# Fitting a nanobody to a helical face of a Fusobacterium VirB8-domain protein

A surface that mixes oily and charged side chains poses a chemical dilemma. Covering its hydrophobic groups is rewarding, but nearby charges must either keep their water or find a partner. The site here, on a VirB8 domain-containing protein from Fusobacterium, is such a surface: its helices present aliphatic residues and tyrosines among lysines, asparagines and a glutamate. The binder is a nanobody, a single antibody domain with the binding loops CDR1, CDR2 and CDR3.

Every structure and every effect on binding described here comes from computation, not from experiment.

Target sequence: MGKDKNQKFSWKPSKPFSGNKGDFSIDNPFYDRMLSLSKSCRNWQMAFFIMALFQAGTLSAYFYLANKTKLVPYVIEIEKEKGNFYYSGRMDQVSYVADDSIIFAMLNDFVINTHSISLDKVFTYKKIKREYSFLSSEMKNKMNSDINNLNLEEKFKNKESVDVTVTSMLKNSEDIYQMNWTEKTYRNGSLVSTERKTGNFSVIQDKVNPNDIKVNPLGLIIKDYHITNDLSK

Starting nanobody: QVQLQESGGGLVQAGGSLRLSCAASGSSIEFYNTGWYRQAPGKLRELVAAISFNGSTKYADSVKGRFTISRDNAKNTVYLQMNSLKAEDTAVYYCNAKSAFSSSSPDYWGQGTQVTVSS

Here is the predicted structure of the unmutated complex.
Amino acid sequence: MGKDKNQKFSWKPSKPFSGNKGDFSIDNPFYDRMLSLSKSCRNWQMAFFIMALFQAGTLSAYFYLANKTKLVPYVIEIEKEKGNFYYSGRMDQVSYVADDSIIFAMLNDFVINTHSISLDKVFTYKKIKREYSFLSSEMKNKMNSDINNLNLEEKFKNKESVDVTVTSMLKNSEDIYQMNWTEKTYRNGSLVSTERKTGNFSVIQDKVNPNDIKVNPLGLIIKDYHITNDLSK
Amino acid sequence: QVQLQESGGGLVQAGGSLRLSCAASGSSIEFYNTGWYRQAPGKLRELVAAISFNGSTKYADSVKGRFTISRDNAKNTVYLQMNSLKAEDTAVYYCNAKSAFSSSSPDYWGQGTQVTVSS
């Protein structure tokens, strides 16, 4: 109140012949600035509330999506800091359906691990043994026969190794996967032969075997396979 | 080459228990199909229990539910836990191993351990 209290503040302007009616003074800069400031404060308040509502809406949508649509993307949490696997409490709540890319990755590893031969006997045996977790009982018997026919002990004696390169992978039908690979046999570091092979694999996803959880956490099972030599090239 | 040495045999009363051990040396038993056979006097050697290199087990019908085969790869040893023993279980028990990765590899046998079940 920097105004004189004795002054009768009425709509009698201090400039009675030049002022606007019903205004302090419509051409008065103070009125325009006051109205402008009031609008700016109101606009700023509205902008703040709108931003706050938008922010609250985005946070709510974010938490809603994070909570409702968050699939647990894993069957096993694998931690190998001390050479042990352990299972999180999420395992009993997760159903994960393997897609084709996961099946191709498993078959890629299967082909490489079962057909490559290292000069290290123990390493070769371990990687082959590991892949039995992906075989049905019937296919385990077939693989036993196939491995026995390789005469691995003779190859170790002769210092032969086999390097496997997967050249292509494709899906032929709903459950049938085709793998093509090249096997290069070396003796004493020199290339001795090259073979091209084609394998057709029937793959299903079955119930996870607790004894195989470290190797086959998704329960992927080869129900049938057939491997042929390609005579081309 | 693997050498097999059985132990843990002896005399036990019917209904008792024994655990046979087959200690392997020279090679890791991990890559072998292993098993226990028994031979009673005047009878043929018969399979009692087997454990494959991948951990699958198989039992003769006469011992199923009473005997348990197991393997400890760290100790390189195969075990046969025999419970609820009967007089008909009296035999010499042999440990057997055959390489899982070579068809040309011979079977390897231990010397045997006597198990006698008294009534």
């Amino acid at each position: 109140m920097g105004k004189d209290k004795n002054q009768k503040f009425s709509w009698k302007p201090s400039k009675p012949f030049s002022g606007n009616k019903g205004d302090f003074s419509i051409d008065n800069p103070f009125y325009d600035r006051m109205l402008s400031l009031s609008k700016s404060c109101r606009n700023w308040q509205m902008a703040f509330f709108i931003m706050a509502l938008f922010q609250a809406g985005t946070l709510s949508a974010y938490f809603y999506l994070a909570n409702k649509t968050k699939l647990v993307p894993y069957v096993i949490e694998i931690e190998k800091e001390k050479g042990n696997f352990y299972y999180s409490g999420r395992m009993d709540q997760v159903s994960y359906v393997a897609d084709d890319s996961i099946i191709f990755a498993m078959l890629n590893d299967f082909v490489i691990n079962t057909h490559s031969i290292s000069l290290d006997k123990v390493f070769t045996y371990k990687k082959i043994k590991r892949e039995y977790s992906f075989l049905s009982s019937e296919m385990k018997n077939k693989m036993n026969s196939d491995i026995n026919n390789l005469n691995l002990e003779e190859k170790f004696k002769n210092k032969e190794s086999v390097d496997v390169t997967v050249t292509s992978m494709l899906k032929n039908s709903e459950d049938i996967y085709q793998m093509n690979w090249t096997e290069k046999t070396y003796r004493n570091g020199s290339l001795v032969s090259t073979e091209r092979k084609t394998g057709n694999f029937s793959v299903i996803q079955d119930k996870v075997n607790p004894n195989d959880i470290k190797v086959n956490p998704l329960g992927l099972i080869i129900k049938d396979y057939h491997i042929t030599n390609d005579l081309s090239k | 080459q693997v050498q097999l040495q059985e132990s843990g045999g002896g005399l036990v009363q019917a209904g008792g228990s024994l655990r046979l051990s087959c200690a392997a040396s020279g090679s890791s038993i991990e890559f072998y199909n292993t098993g226990w056979y028994r031979q009673a006097p005047g009878k043929l050697r018969e399979l009692v229990a087997a454990i494959s290199f991948n951990g699958s087990t198989k039992y003769a019908d006469s011992v199923k539910g009473r005997f348990t085969i197991s393997r400890d790869n760290a100790k390189n040893t195969v075990y046969l836990q025999m419970n609820s023993l009967k007089a008909e279980d009296t035999a010499v028990y042999y440990c057997n191993a055959k390489s899982a990765f070579s068809s040309s590899s011979p079977d390897y046998w231990g010397q045997g351990t006597q198990v006698t079940v008294s009534s």

Numbering runs sequentially along each chain and follows no antibody convention. In the starting model, the nanobody's Phe31, Phe53 and Phe101 rest on the target helices, while its Glu30 pairs with target Lys129. Each round alters the current lead, meaning the best design so far, and is judged against it.

## Round 1: p.Phe101Tyr

Phe101, in the nanobody's CDR3, lies against target Tyr125, Ile128 and Ile147. The substitution adds a hydroxyl to its ring.

The calculation disfavors the change. The variant has no reliable pose, so its contacts are unknown. A plausible explanation is that the isoleucines offer a hydroxyl nothing to replace the water it would give up.

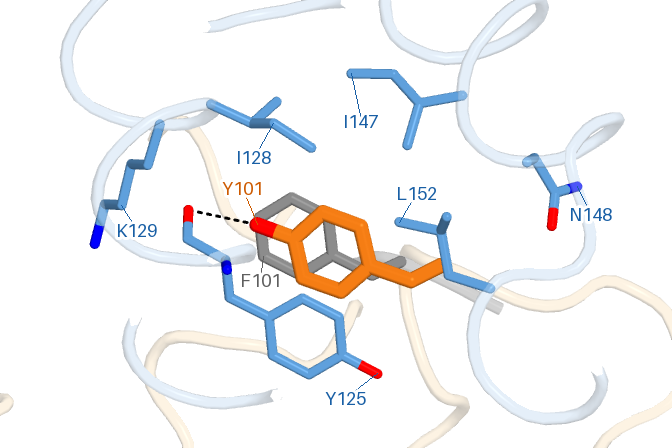
Position 101 with p.Phe101Tyr near target Tyr125, Ile128 and Ile147, showing the old side chain in gray, the new one in orange and target residues in blue. Throughout, dashed lines are the polar contacts of just the one model drawn; the text goes by what most predictions agree on, which may be fewer bonds.

## Round 2: p.Glu30His/p.Phe53Arg

Glu30 in CDR1 leans on target Lys129 and forms a salt bridge with it. Phe53 in CDR2 packs against target Lys129 and Tyr132, and its backbone hydrogen-bonds to that lysine.

The modelled interaction gets weaker, and the nanobody cannot be placed with confidence. Removing an acid while adding a cation beside a lysine is probably poor electrostatics, although the two substitutions cannot be judged separately.

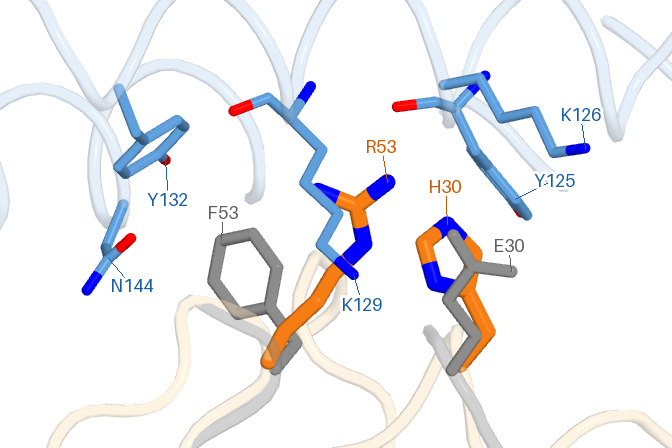
The substitutions p.Glu30His/p.Phe53Arg, overlaid on the earlier design's pose, near target Lys129 and Tyr132.

## Round 3: p.Glu30Tyr

Here only Glu30 changes, exchanging its salt bridge to target Lys129 for an aromatic ring.

The predicted effect is negative, and no dependable binding geometry emerges. A ring can lie along a lysine side chain, but that apparently does not make up for the lost negative charge.

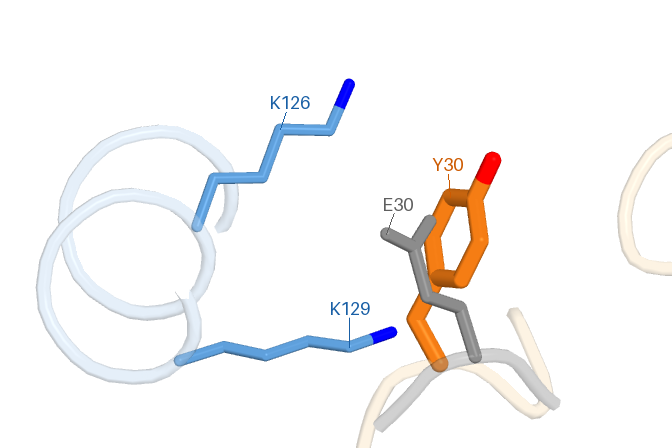
The substitution p.Glu30Tyr, superimposed on the earlier design's pose, beside target Lys126 and Lys129.

## Round 4: p.Phe53Tyr

The nanobody's Phe53, which rests on target Lys129 and Tyr132, gains a hydroxyl.

This variant is disfavored by the calculation, and its placement is uncertain. Since the ring and backbone are chemically unchanged, the extra length or polarity at the tip is the likely difficulty.

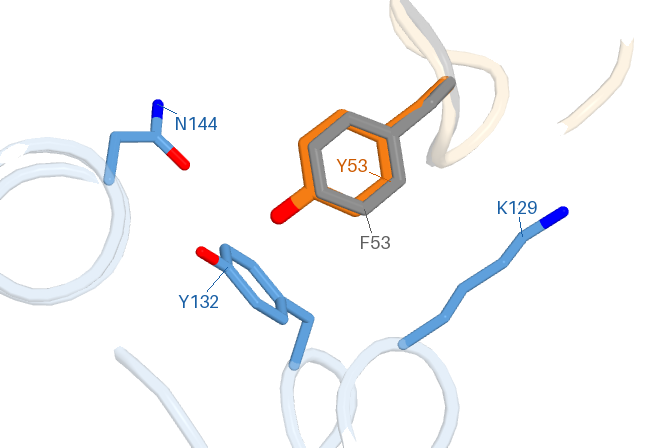
The substitution p.Phe53Tyr, set onto the earlier design's pose, with target Lys129, Tyr132 and Asn144.

## Round 5: p.Phe31Tyr

Phe31 in CDR1 covers target Val122, Tyr125 and Lys126. It too becomes tyrosine.

The result is a weaker modelled interaction, with no trustworthy pose. Valine, a tyrosine ring and the hydrocarbon stem of lysine can make a largely nonpolar seat, which may accommodate a hydroxyl poorly.

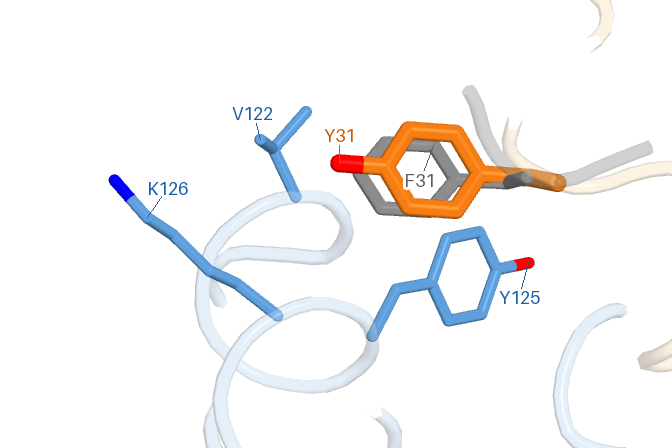
The substitution p.Phe31Tyr among target Val122, Tyr125 and Lys126.

## Round 6: p.Phe53Leu/p.Ser103Thr

Leucine replaces the Phe53 ring on target Lys129 and Tyr132. In CDR3, Ser103, which touches target Asn148, gains a methyl group.

Together they have a negative predicted effect and leave the binding mode unresolved. Leucine may cover the tyrosine less well than a flat ring does, but the threonine could also be responsible.

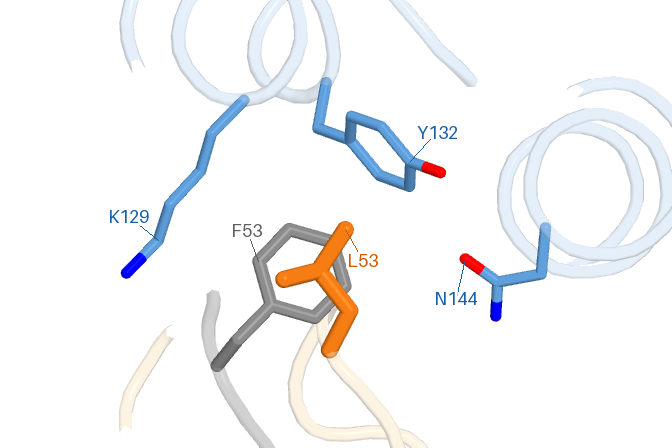
The p.Phe53Leu substitution with target Lys129, Tyr132 and Asn144.

## Round 7: p.Ser102Gly

Ser102 in CDR3 only grazes target Asn148 and Glu153. Glycine removes its side chain.

The calculation disfavors this variant and cannot settle on a pose. Such faint contacts do not explain the loss. Glycine may instead loosen the backbone next to the nanobody's Phe101.

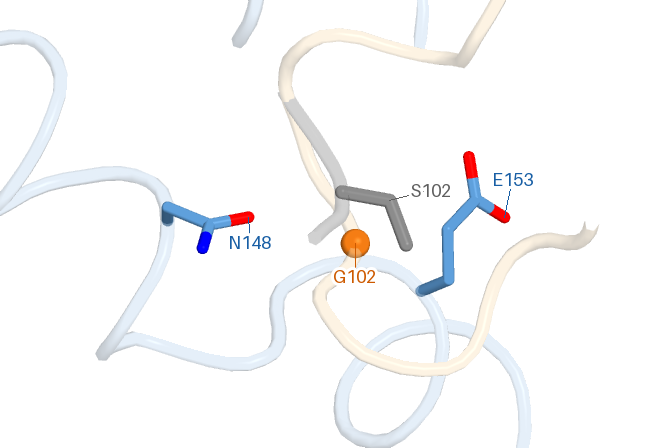
The substitution p.Ser102Gly near target Asn148 and Glu153.

## Round 8: p.Phe53Tyr/p.Phe101Val

Two nanobody rings change together: Phe53, on target Lys129 and Tyr132, and Phe101, on target Tyr125, Ile128 and Ile147.

The modelled interaction weakens, and the docking is unreliable. Valine may be too short to span the Phe101 patch, but Tyr53 is already disfavored alone, so the valine's share is unknown.

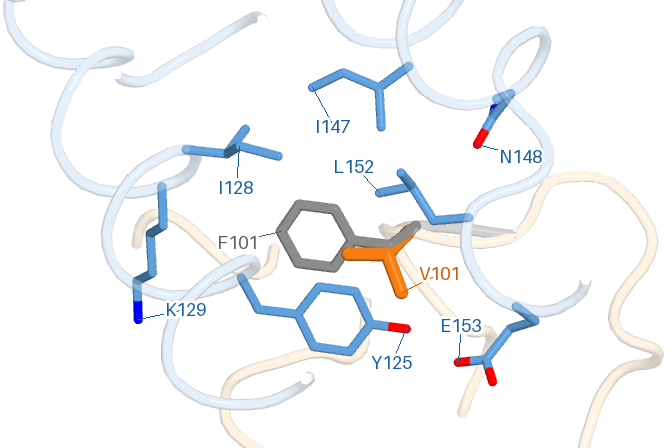
The p.Phe101Val substitution, overlaid on the earlier design's pose, facing target Tyr125, Ile128 and Ile147.

## Round 9: p.Ser99His

Ser99 in CDR3 makes no consistent contact with the target. Histidine puts a small, polar aromatic ring in its place.

The calculation favors the substitution, and this variant becomes the current lead. His99 packs against target Tyr125, which the nanobody's Phe31 and Phe101 also touch. Covering more of that tyrosine likely explains the gain, which comes despite the loss of the backbone hydrogen bond from Phe53 to target Lys129.

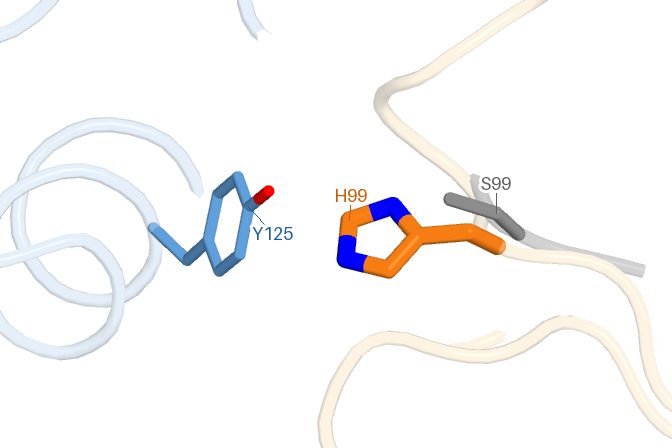
The substitution p.Ser99His beside target Tyr125.

## Round 10: p.Phe53Leu/p.Ser104Asn

In the current lead, Phe53 still rests on target Lys129 and Tyr132, while Ser104 in CDR3 just brushes target Glu153.

The predicted effect of replacing both is strongly negative, with no credible pose. Leu53 has now appeared in two disfavored pairs, which casts suspicion on losing the ring without clearing either partner substitution.

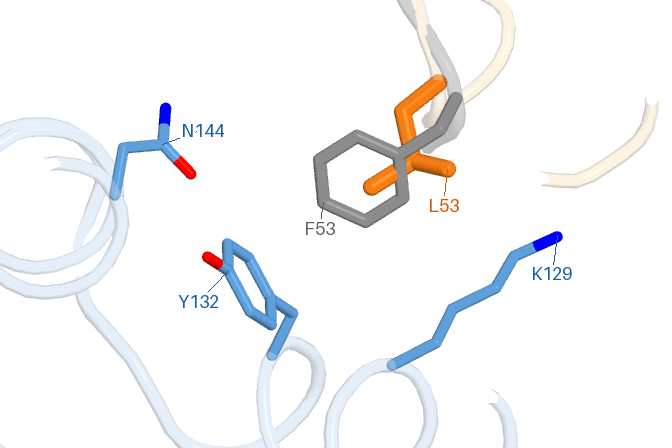
The p.Phe53Leu substitution near target Lys129, Tyr132 and Asn144.

## Round 11: p.Phe31Ile

The nanobody's Phe31 now touches target Lys129 as well as Val122, Tyr125 and Lys126. Isoleucine keeps the position hydrophobic but changes its shape.

The modelled interaction gets much weaker, and the nanobody's position becomes uncertain. Taken with the tyrosine result, this suggests that the seat needs a side chain that is both flat and nonpolar.

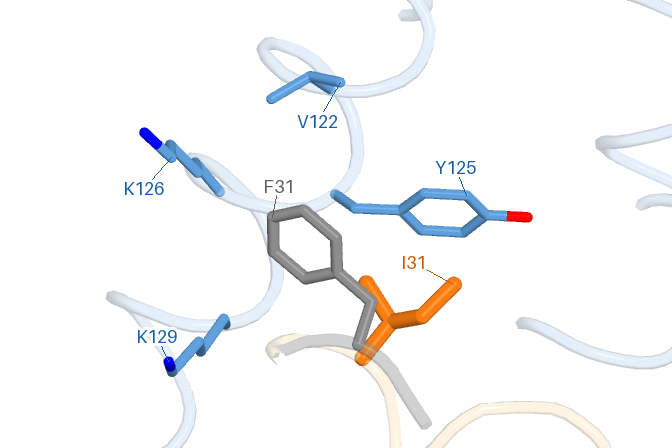
The substitution p.Phe31Ile with target Val122, Tyr125, Lys126 and Lys129.

## Round 12: p.His99Trp

The nanobody's His99, lying against target Tyr125, gives way to the larger indole of tryptophan.

This change is disfavored by the calculation, so histidine stays. Trp99 still packs on target Tyr125, but Glu30 no longer packs on target Lys129, and Phe101 loses target Ile128. The larger ring seems to keep its own contact while displacing other parts of the interface.

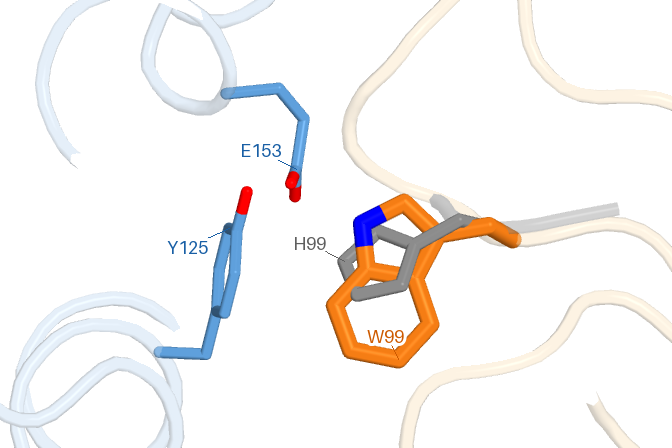
The substitution p.His99Trp near target Tyr125 and Glu153.

## Round 13: p.Phe101Thr

Phe101 of the current lead spans target Tyr125, Ile128, Lys129 and Ile147. Threonine is much smaller and partly polar.

The calculation strongly disfavors it and yields no convincing complex. Threonine probably leaves the hydrophobic patch poorly filled. A need for nonpolar bulk here would fit the tyrosine and valine variants too.

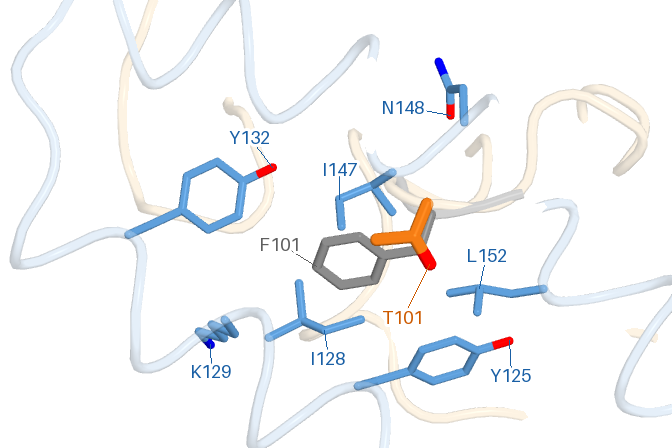
The substitution p.Phe101Thr, placed on the earlier design's pose, among target Tyr125, Ile128, Lys129 and Ile147.

## Round 14: p.Glu30Leu

The nanobody's Glu30 both packs against target Lys129 and pairs with its charge. Leucine offers similar bulk without the carboxylate.

A large negative effect is predicted, and the pose is ill-defined. Variants with histidine, tyrosine and leucine here all lack the acid and all fall behind, pointing to charge as the important feature.

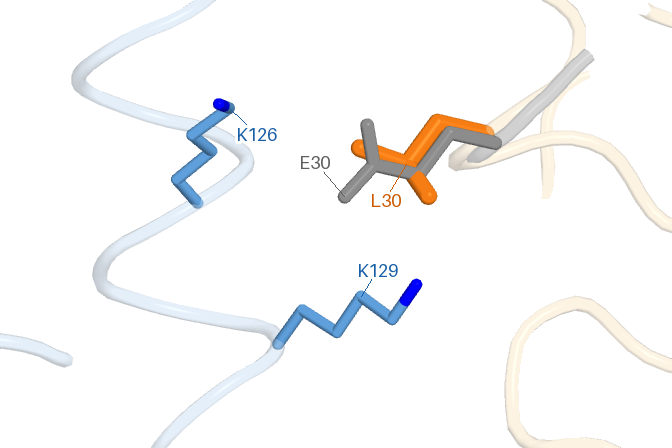
The substitution p.Glu30Leu, overlaid on the earlier design's pose, beside target Lys126 and Lys129.

## Round 15: p.Phe53Trp

Tryptophan enlarges the aromatic surface that the nanobody's Phe53 presents to target Lys129 and Tyr132.

The modelled interaction is far weaker, with no secure placement. Aromaticity alone appears insufficient. Across the variants tried, the simplest inference is that this spot closely matches the size and shape of a plain phenyl ring.

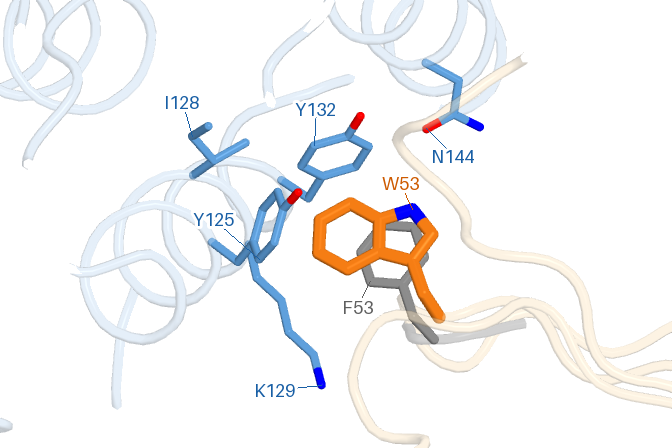
The substitution p.Phe53Trp with target Tyr125, Ile128, Lys129 and Tyr132.

## Round 16: p.Ser56Asp

Ser56 in CDR2 has no lasting contact with the target. Aspartate introduces a negative charge.

The predicted effect is positive, and the current lead now carries Asp56 alongside His99. Asp56 forms a salt bridge with target Lys140, while Glu30 gives up its packing on target Lys129 but keeps the charge pairing. The new ion pair is the likely source of the gain, made from a position that had little to lose.

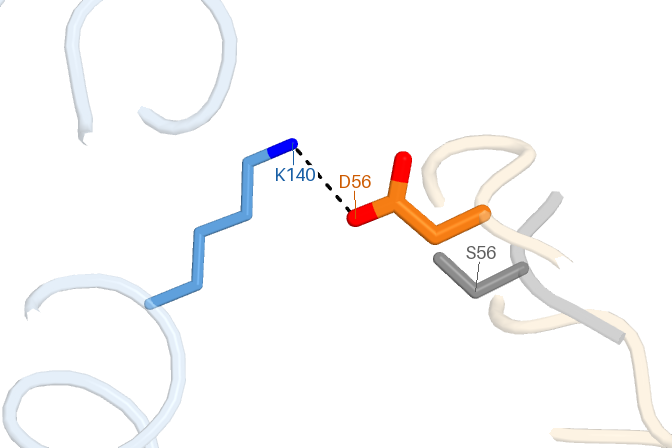
The substitution p.Ser56Asp near target Lys140.

## Round 17: p.Asn54Thr/p.Ser103Pro

Asn54 in CDR2 rests against target Tyr132. Ser103 in CDR3 by now makes only a glancing contact with target Asn148.

The modelled interaction gets stronger, and both substitutions join the current lead. Thr54 keeps the contact with target Tyr132, and Pro103 packs on target Asn148. Elsewhere, Phe53 regains its backbone hydrogen bond to target Lys129, and Phe101 reaches target Leu152. Proline may stiffen CDR3, and threonine's methyl may suit the tyrosine ring, but neither is tested alone, so the credit belongs to the pair.

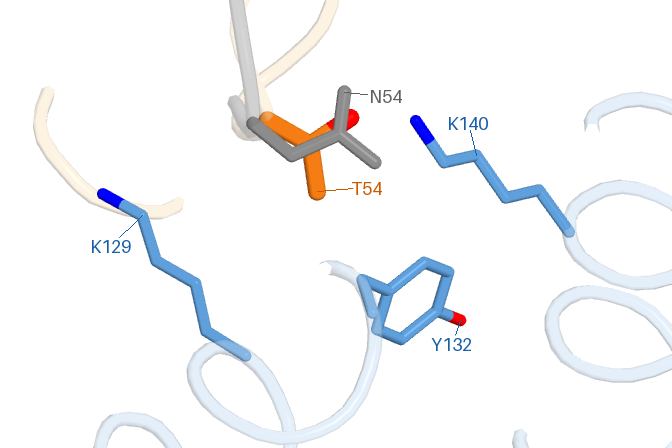
The p.Asn54Thr substitution with target Lys129, Tyr132 and Lys140.

## The resulting design

The best design overall carries p.Asn54Thr/p.Ser56Asp/p.Ser99His/p.Ser103Pro. Its predicted interaction is far stronger than that of the starting nanobody, and its interface is modelled with confidence.

Final nanobody: QVQLQESGGGLVQAGGSLRLSCAASGSSIEFYNTGWYRQAPGKLRELVAAISFTGDTKYADSVKGRFTISRDNAKNTVYLQMNSLKAEDTAVYYCNAKHAFSPSSPDYWGQGTQVTVSS

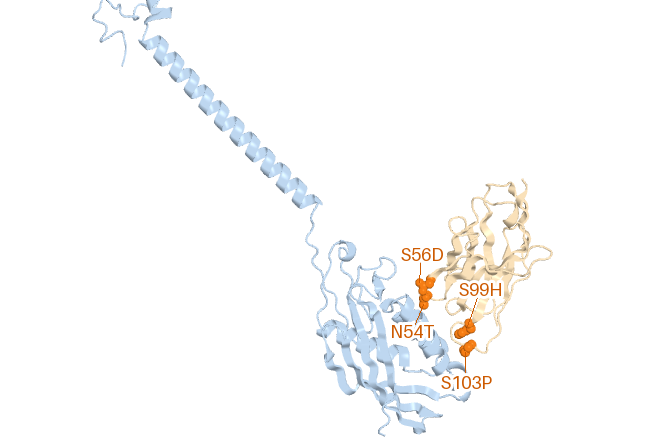
The whole final complex, with the target in pale blue, the nanobody in pale orange and side chains that differ from the start as orange spheres.

## What this target wants from a binder

The predictions favor a core of unmodified phenyl rings. The nanobody's Phe31 covers target Val122, Tyr125, Lys126 and Lys129, and Phe53 lies on target Lys129 and Tyr132. Phe101 spans target Tyr125, Ile128, Ile147 and Leu152. Every variant that replaces one of these rings is disfavored, even with tyrosine.

Around that core, the calculations favor acids facing lysines: nanobody Glu30 for target Lys129, and Asp56 for target Lys140. At nanobody position 99, a modest ring against target Tyr125 does best, with histidine preferred to both serine and tryptophan. Thr54 on target Tyr132 and Pro103 on target Asn148 are supported as a pair. In the final model, nanobody Ser102 packs on target Glu153 and Ser104 hydrogen-bonds to it.

The changes to avoid, according to these predictions, are adding a hydroxyl to or resizing the core rings, removing the charge at position 30, overfilling position 99 and placing glycine at 102. The modelled gains come from keeping the core intact and recruiting underused positions around it.